# Side-chain preferences of a minibinder against SecB

SecB, a preprotein translocase subunit from Pseudomonadota, is a chaperone that keeps newly made proteins unfolded for export. The site considered here is the edge of a β-sheet, together with the adjoining sheet face and nearby helices.

Target sequence: MTDEKLQRAINHLAISDVYLVASEARHGEEFNPKAAHALEGLKVQTMHLARRSEILETDKPDRYLLRIVLGFGVRWISESEVGKDAPQIRAFVEADYVAEYLMDERLEQDAIDAFALQNASYHVWPYWREYLMSQCERLRMPRLILPTKQFPDNQKQ

Starting sequence of the 84-residue minibinder: GIELTQLATVSLTDDNGDLVVRYKLYWEFDEDDEDNGDFALETETADGVTTEVYTGDEIEEALENSTDLLADYLLEYVRDHRAR

A model of the two together, with the target as the first chain:
Amino acid sequence: MTDEKLQRAINHLAISDVYLVASEARHGEEFNPKAAHALEGLKVQTMHLARRSEILETDKPDRYLLRIVLGFGVRWISESEVGKDAPQIRAFVEADYVAEYLMDERLEQDAIDAFALQNASYHVWPYWREYLMSQCERLRMPRLILPTKQFPDNQKQ
Amino acid sequence: GIELTQLATVSLTDDNGDLVVRYKLYWEFDEDDEDNGDFALETETADGVTTEVYTGDEIEEALENSTDLLADYLLEYVRDHRAR
Repeated sequence: MTDEKLQRAINHLAISDVYLVASEARHGEEFNPKAAHALEGLKVQTMHLARRSEILETDKPDRYLLRIVLGFGVRWISESEVGKDAPQIRAFVEADYVAEYLMDERLEQDAIDAFALQNASYHVWPYWREYLMSQCERLRMPRLILPTKQFPDNQKQ
Repeated sequence: GIELTQLATVSLTDDNGDLVVRYKLYWEFDEDDEDNGDFALETETADGVTTEVYTGDEIEEALENSTDLLADYLLEYVRDHRAR
């Protein structure tokens, strides 16, 4: 069961670091947030996904370092207009973070994958939330305040 | 047994902050043969939640033909996942 594999990962991983690996934040082509009505009617797309993981061995048996790379993104989009075939991306913010864990037992990949999108995302979320809020200000885009995350299937250890 | 691993979630909200649609993408596989699985796509709207299961070729075609901008996020991920 996925819950059993997730619980195994939770029992054997301890967060040790979170940091940014890469990001991009920009306006879309020819978009000016200061133009009249530019910010009206924008919709927000969000994205997050687990890109990859890597297990690093240490010089001690049964002591490993797990690196999980997570991707996050937000797009502001407008509706299609007369003369255009598709909605337009007016601005976006995307970032890749690493969450690093001390791992006291080598886990199988499917347990790591289950953990990555749920628990590792939870651990990285405050960093992404702050980064996104900062980039909204720098881009002069509307402030996005993402909700705090809860563990969806995993309330207490 | 059949296992599900959640791979991605994407959502669209309107300018009031109300949910328009949310997609959750899962990898569905037999735990004895995890390289030989399918994609399960969960769609949530105000009307409820549905789930459809696709092969890799089927989900790429469905996402390529979608008029939903969220599809390009999912298509990128599906292609990356199939390549690893």

In the starting complex, the binder's first strand pairs with the target's strand through backbone hydrogen bonds to Val44, Thr46 and His48. The binder's second helix lies across target Gln45, Met47, Leu49 and Arg75, while the early part of its first strand reaches target Asp113 and Leu117 on a helix.

All structures and mutational effects described here are computed predictions, not measurements. Each mutant is made from, and compared with, the best design so far, called the reference.

## 1. Leu12Tyr

The Leu12Tyr mutant is a poorer predicted binder than the starting design. Leu12, on the binder's first strand, rests against target Lys43 and Gln45; with tyrosine there, the binder cannot be placed reliably. A bulky ring may fit badly between these polar side chains, and the starting design remains the reference.

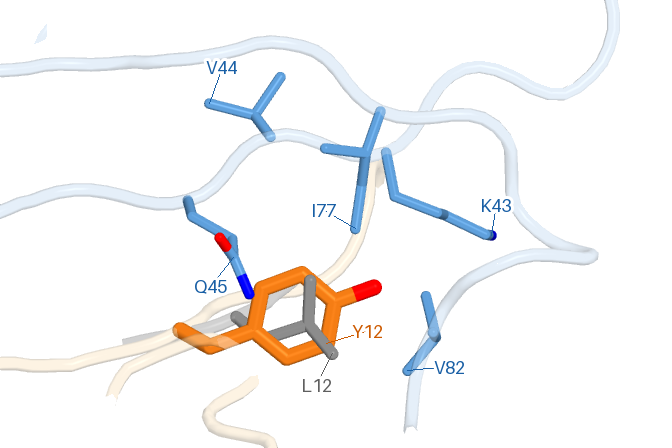
Leu12Tyr beside target Lys43, Gln45 and Ile77, with the old side chain in gray, the new one in orange and target residues in blue. Throughout, dashed lines are the polar contacts of just the one model drawn; the text follows the consensus of the predictions, so the two can differ.

## 2. Asp15Tyr

Asp15Tyr also gives a poorer predicted binder and is dropped. Asp15 lies in the loop after the binder's first strand and only grazes target Gly41 and Leu42. The mutant has no dependable modelled arrangement, and such slight original contacts do not explain the loss.

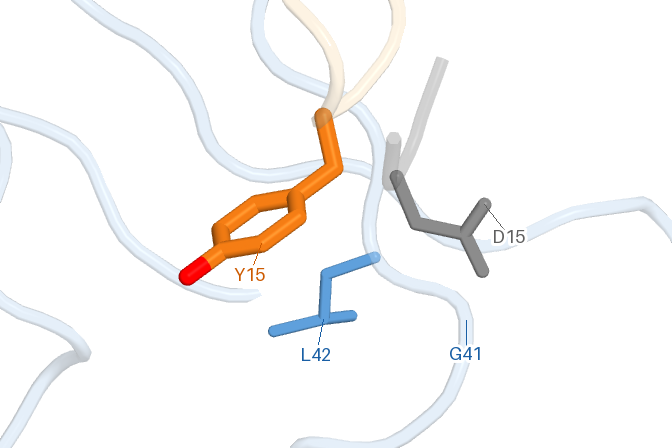
Asp15Tyr, laid onto the reference pose, near target Gly41 and Leu42.

## 3. Asp14Leu

With Asp14Leu, the design is a poorer predicted binder, so aspartate stays. This loop residue makes marginal contact with target Lys43, and the leucine mutant's position on the target is uncertain. Losing a negative charge near lysine could contribute, as could a change in the loop's preferred shape, but neither cause is established.

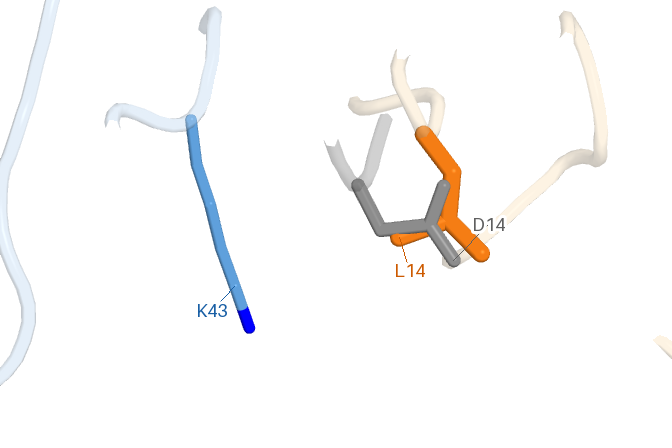
Asp14Leu, superimposed on the reference pose, next to target Lys43.

## 4. Tyr73Val

Tyr73Val leaves predicted binding about the same. On the binder's second helix, Tyr73 lies against target Gln45, Met47 and Arg75 and hydrogen-bonds to the arginine. The smaller valine touches target Leu49 instead, and the binder shifts.

The strand pairing slides along: binder Thr9 trades target His48 for Ala50, and binder Ser11 now pairs with His48. Binder Val10 gains contact with target Leu49, while binder Thr5 and Gln6 leave target Asp113 and Leu117. These gains and losses may offset each other, and the mutation is not kept.

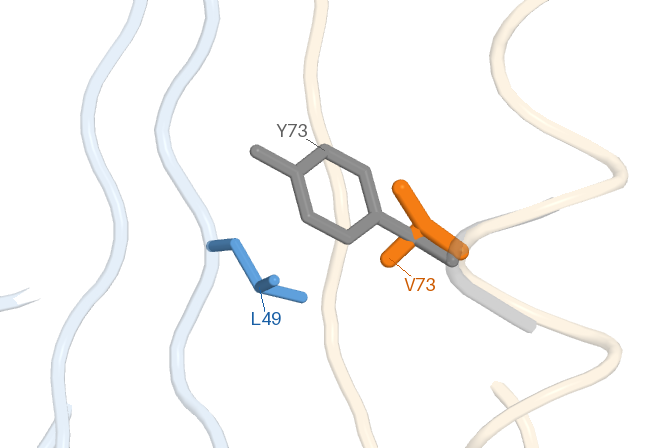
Tyr73Val near target Leu49, with the old binder laid onto the new pose.

## 5. Leu4Ser

As a predicted binder, the Leu4Ser mutant is comparable to the reference. Leu4, early in the first strand, brushes target Thr2, whereas serine has no consistent partner. The binder moves, and its Thr9 and Ser11 lose their backbone bonds to target His48 and Thr46. The contacts do not explain why this costs so little. Leucine is retained.

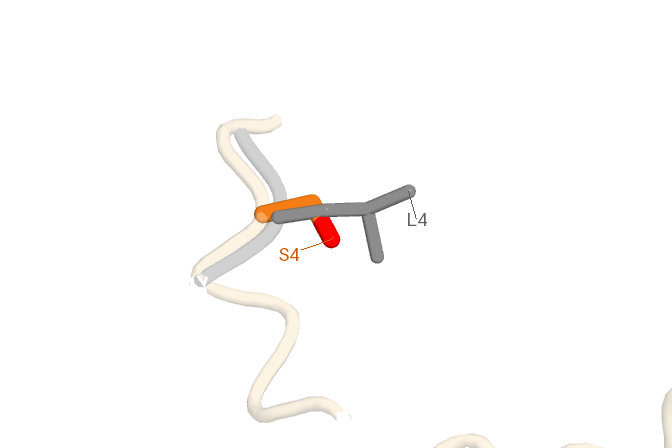
Leu4Ser, with the old binder laid onto the new pose and no target residue close enough to draw.

## 6. Thr9Tyr

Thr9Tyr makes neither a better nor a poorer predicted binder. Binder Thr9 touches target His48 and pairs with its backbone. Tyrosine still touches His48 and also reaches target Leu117, but its backbone bonds to target Ala50. Meanwhile, binder Tyr77 loses its own hydrogen bond to Ala50, and binder Thr5 parts from target Asp113. The exchange appears roughly even, and the reference stands.

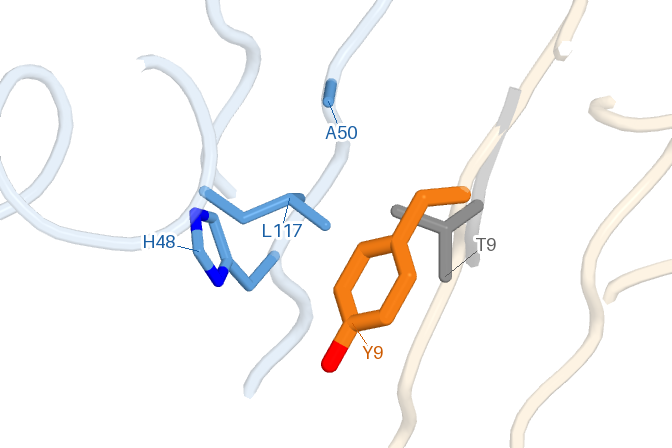
Thr9Tyr among target His48, Ala50 and Leu117, with the old binder laid onto the new pose.

## 7. Asp15Lys

The charge reversal Asp15Lys yields a poorer predicted binder and is set aside. Aspartate only skims target Gly41 and Leu42, and with lysine no reliable complex emerges. Neither target residue is charged, so direct repulsion from them cannot be the cause; an indirect effect on the binder's loop is possible.

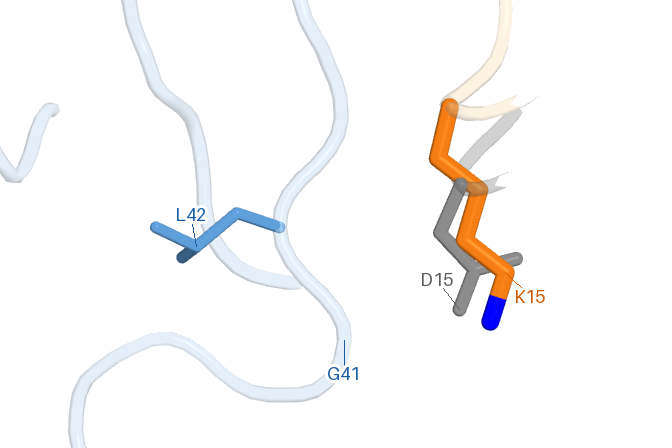
Asp15Lys beside target Gly41 and Leu42.

## 8. Leu12Glu

The Leu12Glu mutant is a far better predicted binder and becomes the reference. Like leucine, glutamate lies against target Lys43 and Gln45, but it adds a salt bridge to the lysine and a hydrogen bond to the glutamine. The likely reason for the gain is that its methylene groups preserve the packing while its carboxylate gives these polar neighbours a partner that leucine cannot.

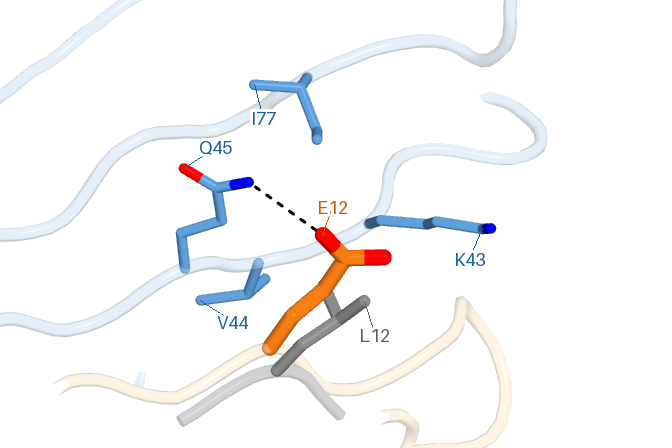
Leu12Glu with target Lys43, Val44, Gln45 and Ile77.

## 9. Glu12Met

Glu12Met produces a far poorer predicted binder than the new reference, so glutamate stays. Methionine is long and flexible too, but cannot reproduce the salt bridge to target Lys43 and is a weak hydrogen-bond partner for target Gln45. The binder's placement becomes uncertain, suggesting that reach alone is insufficient here.

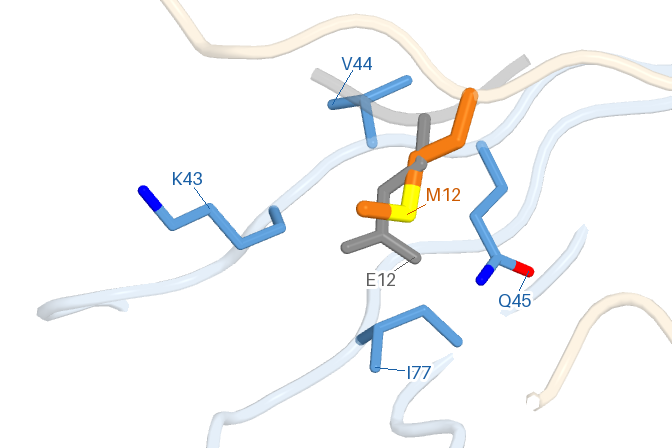
Glu12Met facing target Lys43, Val44, Gln45 and Ile77.

## 10. Thr13Glu

Thr13Glu makes the design a poorer predicted binder and is not carried forward. Both residues form the same backbone hydrogen bond with target Val44, so the contacts leave the difference unexplained. One possibility is that β-branched threonine, which favors an extended backbone, supports the end of the binder's strand better than glutamate does.

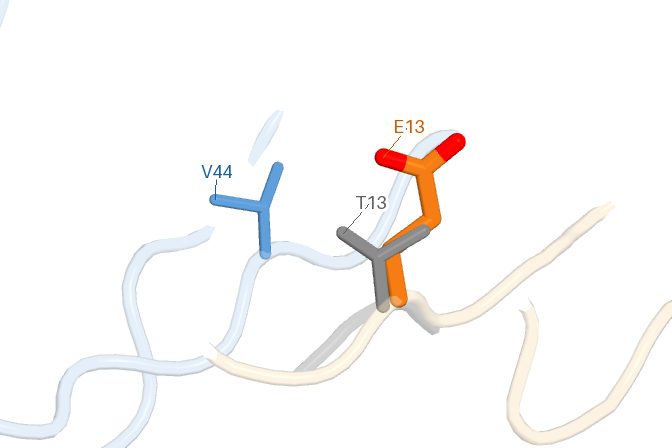
Thr13Glu opposite target Val44.

## 11. Asp15Met

Predicted binding is essentially unchanged by Asp15Met. In the current reference, binder Asp15 rests against target Gly41, and methionine does the same. With Glu12 present, a negative charge at this loop position seems dispensable, although the hydrophobic replacement brings no advantage and is not adopted.

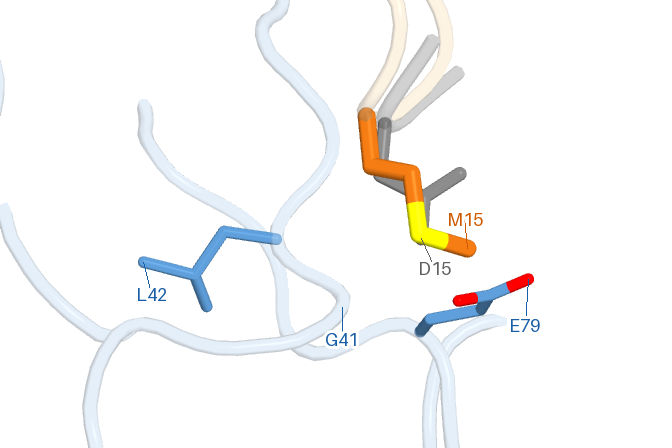
Asp15Met near target Gly41, Leu42 and Glu79.

## 12. Glu12Phe

With Glu12Phe, the design is a far poorer predicted binder, and the reference is kept. Phenylalanine removes the carboxylate that engages target Lys43 and Gln45, and no trustworthy arrangement is obtained. Together with leucine, tyrosine and methionine, it suggests that hydrophobic bulk cannot replace charge and hydrogen bonding at this position.

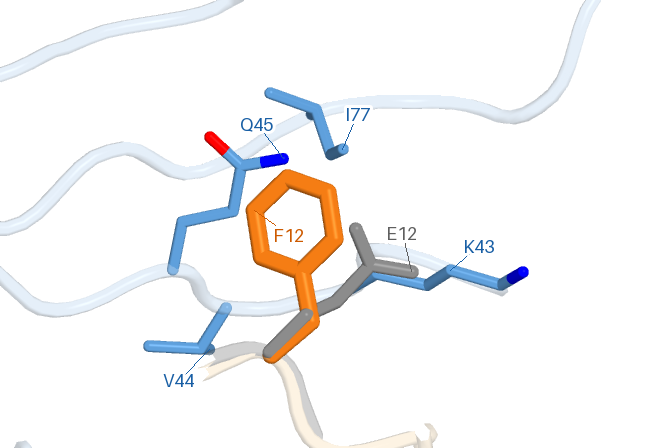
Glu12Phe, laid onto the reference pose, beside target Lys43, Gln45 and Ile77.

## 13. Asp15Asn

The Asp15Asn mutant is about as good a predicted binder as the reference, which stays in place. Asparagine, a neutral counterpart of aspartate, preserves the contact with target Gly41. Elsewhere, a salt bridge appears between binder Glu76 and target Arg51, without evident benefit.

Position 15 thus tolerates asparagine and methionine, whereas tyrosine and lysine fare worse. Those two were tested before Glu12 was introduced, so the contrast may reflect either the side chains or the surrounding design.

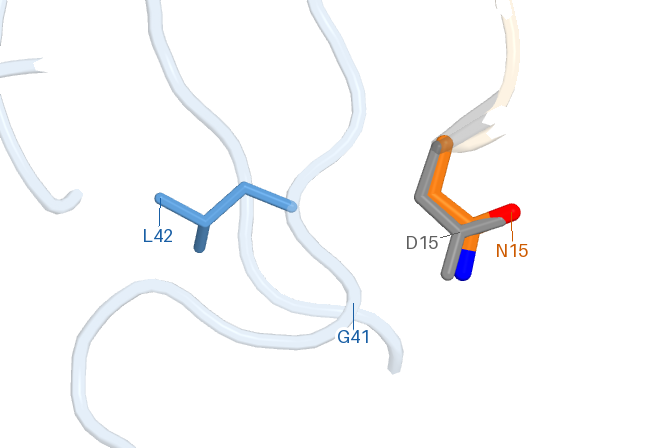
Asp15Asn alongside target Gly41 and Leu42.

## 14. Tyr73Trp

Tyr73Trp gives a better predicted binder and joins Glu12 in the reference. Before the mutation, binder Tyr73 contacts target Met47 and Arg75 and hydrogen-bonds to Arg75 and Glu94. Tryptophan gives up the hydrogen bond to Arg75, keeps the other interactions, and extends over target Gln45, Thr46 and Gly73.

Because glycine has no side chain, it probably leaves room on the sheet for the broad indole ring, whose NH group can still donate to Glu94. Since valine roughly matches tyrosine in a shifted pose, the gain seems to reflect this particular fit more than a simple trend with size.

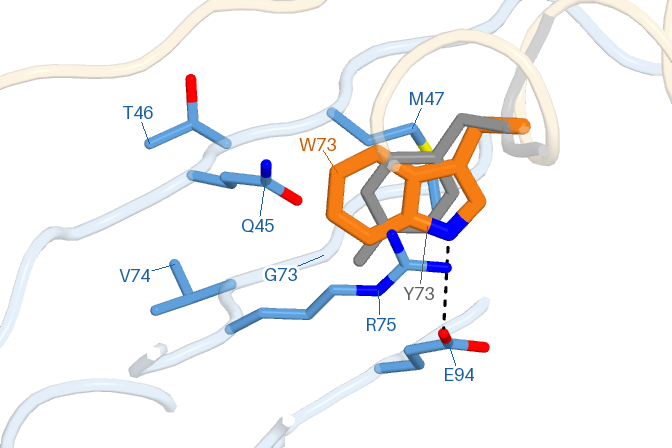
Tyr73Trp against target Gln45, Met47, Gly73, Arg75 and Glu94.

## 15. Asp14Tyr

Asp14Tyr has little effect on predicted binding and is not retained. Binder Asp14 lies at the fringe of target Leu42 and Lys43, while tyrosine settles against the lysine. The added contact may compensate for the lost charge. Comparison with the unfavorable Asp14Leu is limited, because that mutant has neither Glu12 nor Trp73.

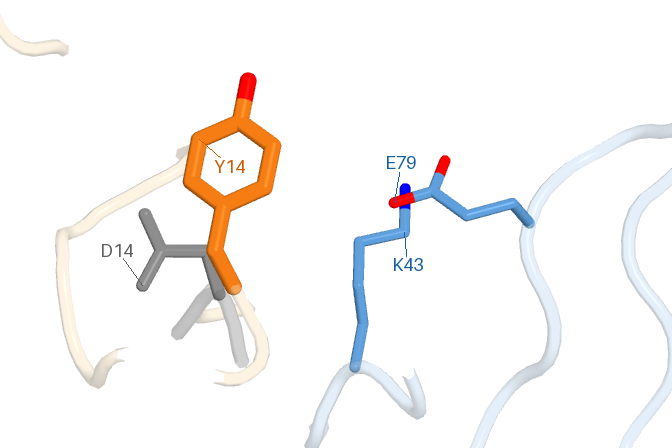
Asp14Tyr near target Lys43 and Glu79.

## 16. Thr5Ile

The Thr5Ile mutant is a better predicted binder and takes over as the reference. On the binder's first strand, Thr5 touches target Asp113; isoleucine spans both Asp110 and Asp113 of that helix. The improvement comes despite the loss of the salt bridge from binder Arg84 to Asp113. Isoleucine keeps the β-branching that suits a strand and plausibly covers more of the helix, since even acidic residues offer carbon atoms for packing.

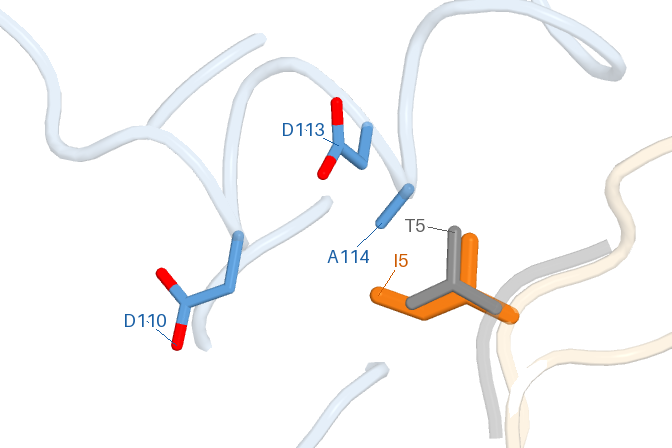
Thr5Ile beside target Asp110, Asp113 and Ala114.

## 17. Tyr77Ala

Tyr77Ala results in a better predicted binder and is carried forward. On the binder's second helix, Tyr77 contacts target Leu49 and Ala50 and hydrogen-bonds to the latter's backbone. Alanine keeps only the Leu49 contact.

Nearby, binder Asp80 now lies against target Arg51 and forms a salt bridge with it. Binder Arg84 releases the Arg51 backbone and recovers its salt bridge to target Asp113. Removing the ring may let the helix settle where these charges can pair, and alanine's strong helical preference may also help.

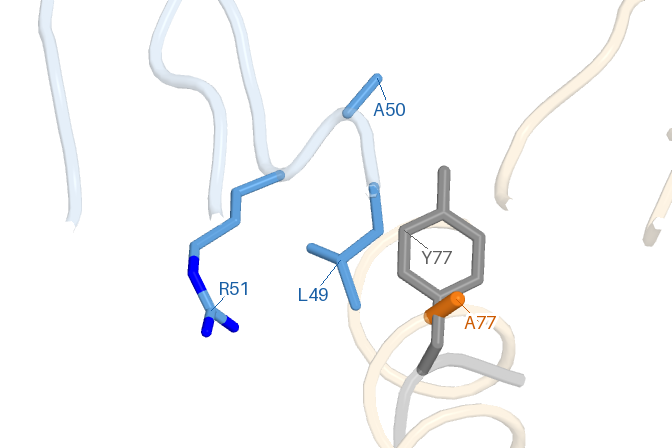
Tyr77Ala with target Leu49, Ala50 and Arg51.

## The resulting design and the preferences of SecB

The best design overall is Thr5Ile + Leu12Glu + Tyr73Trp + Tyr77Ala. It is a far better predicted binder than the start, and its interface is modelled with confidence.

Final sequence: GIELIQLATVSETDDNGDLVVRYKLYWEFDEDDEDNGDFALETETADGVTTEVYTGDEIEEALENSTDLLADWLLEAVRDHRAR

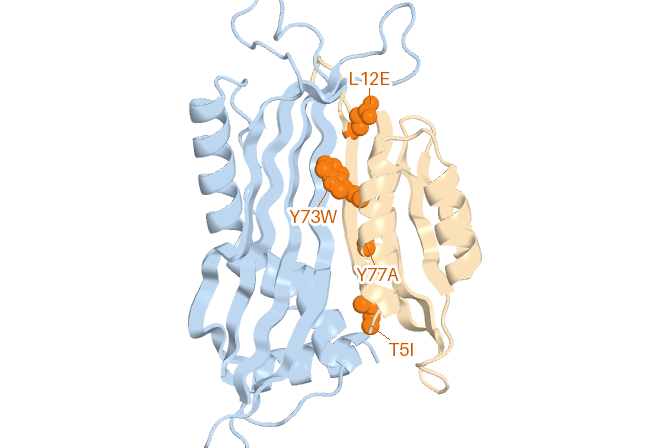
The final complex, with the target in pale blue, the binder in pale orange and the side chains that differ from the start as orange spheres.

The predictions favor a binder that extends the SecB sheet with a strand and covers its face with a helix. Binder Leu7, Thr9, Ser11 and Thr13 pair through the backbone with target Ala50, His48, Thr46 and Val44, respectively. The strongest side-chain preference is for glutamate at binder position 12, complementing target Lys43 and Gln45. At position 5, the branched, hydrophobic isoleucine is preferred to threonine against the target helix.

On the binder's helix, the predictions favor a broad aromatic hydrogen-bond donor at position 73 and a small residue at position 77. Salt bridges surround them, from binder Asp72 to target Arg75, from Glu76 and Asp80 to target Arg51, and from Arg84 to target Asp113, although no mutant tests these residues directly.

The main thing to avoid is a hydrophobic or aromatic residue at binder position 12. Glutamate at position 13 is also disfavored, so acidic groups appear to need a specific partner. The loop at positions 14 and 15 offers no predicted gain from any replacement tried, and leucine at 14 and tyrosine or lysine at 15 are unfavorable in the starting design, so both aspartates are reasonably left in place.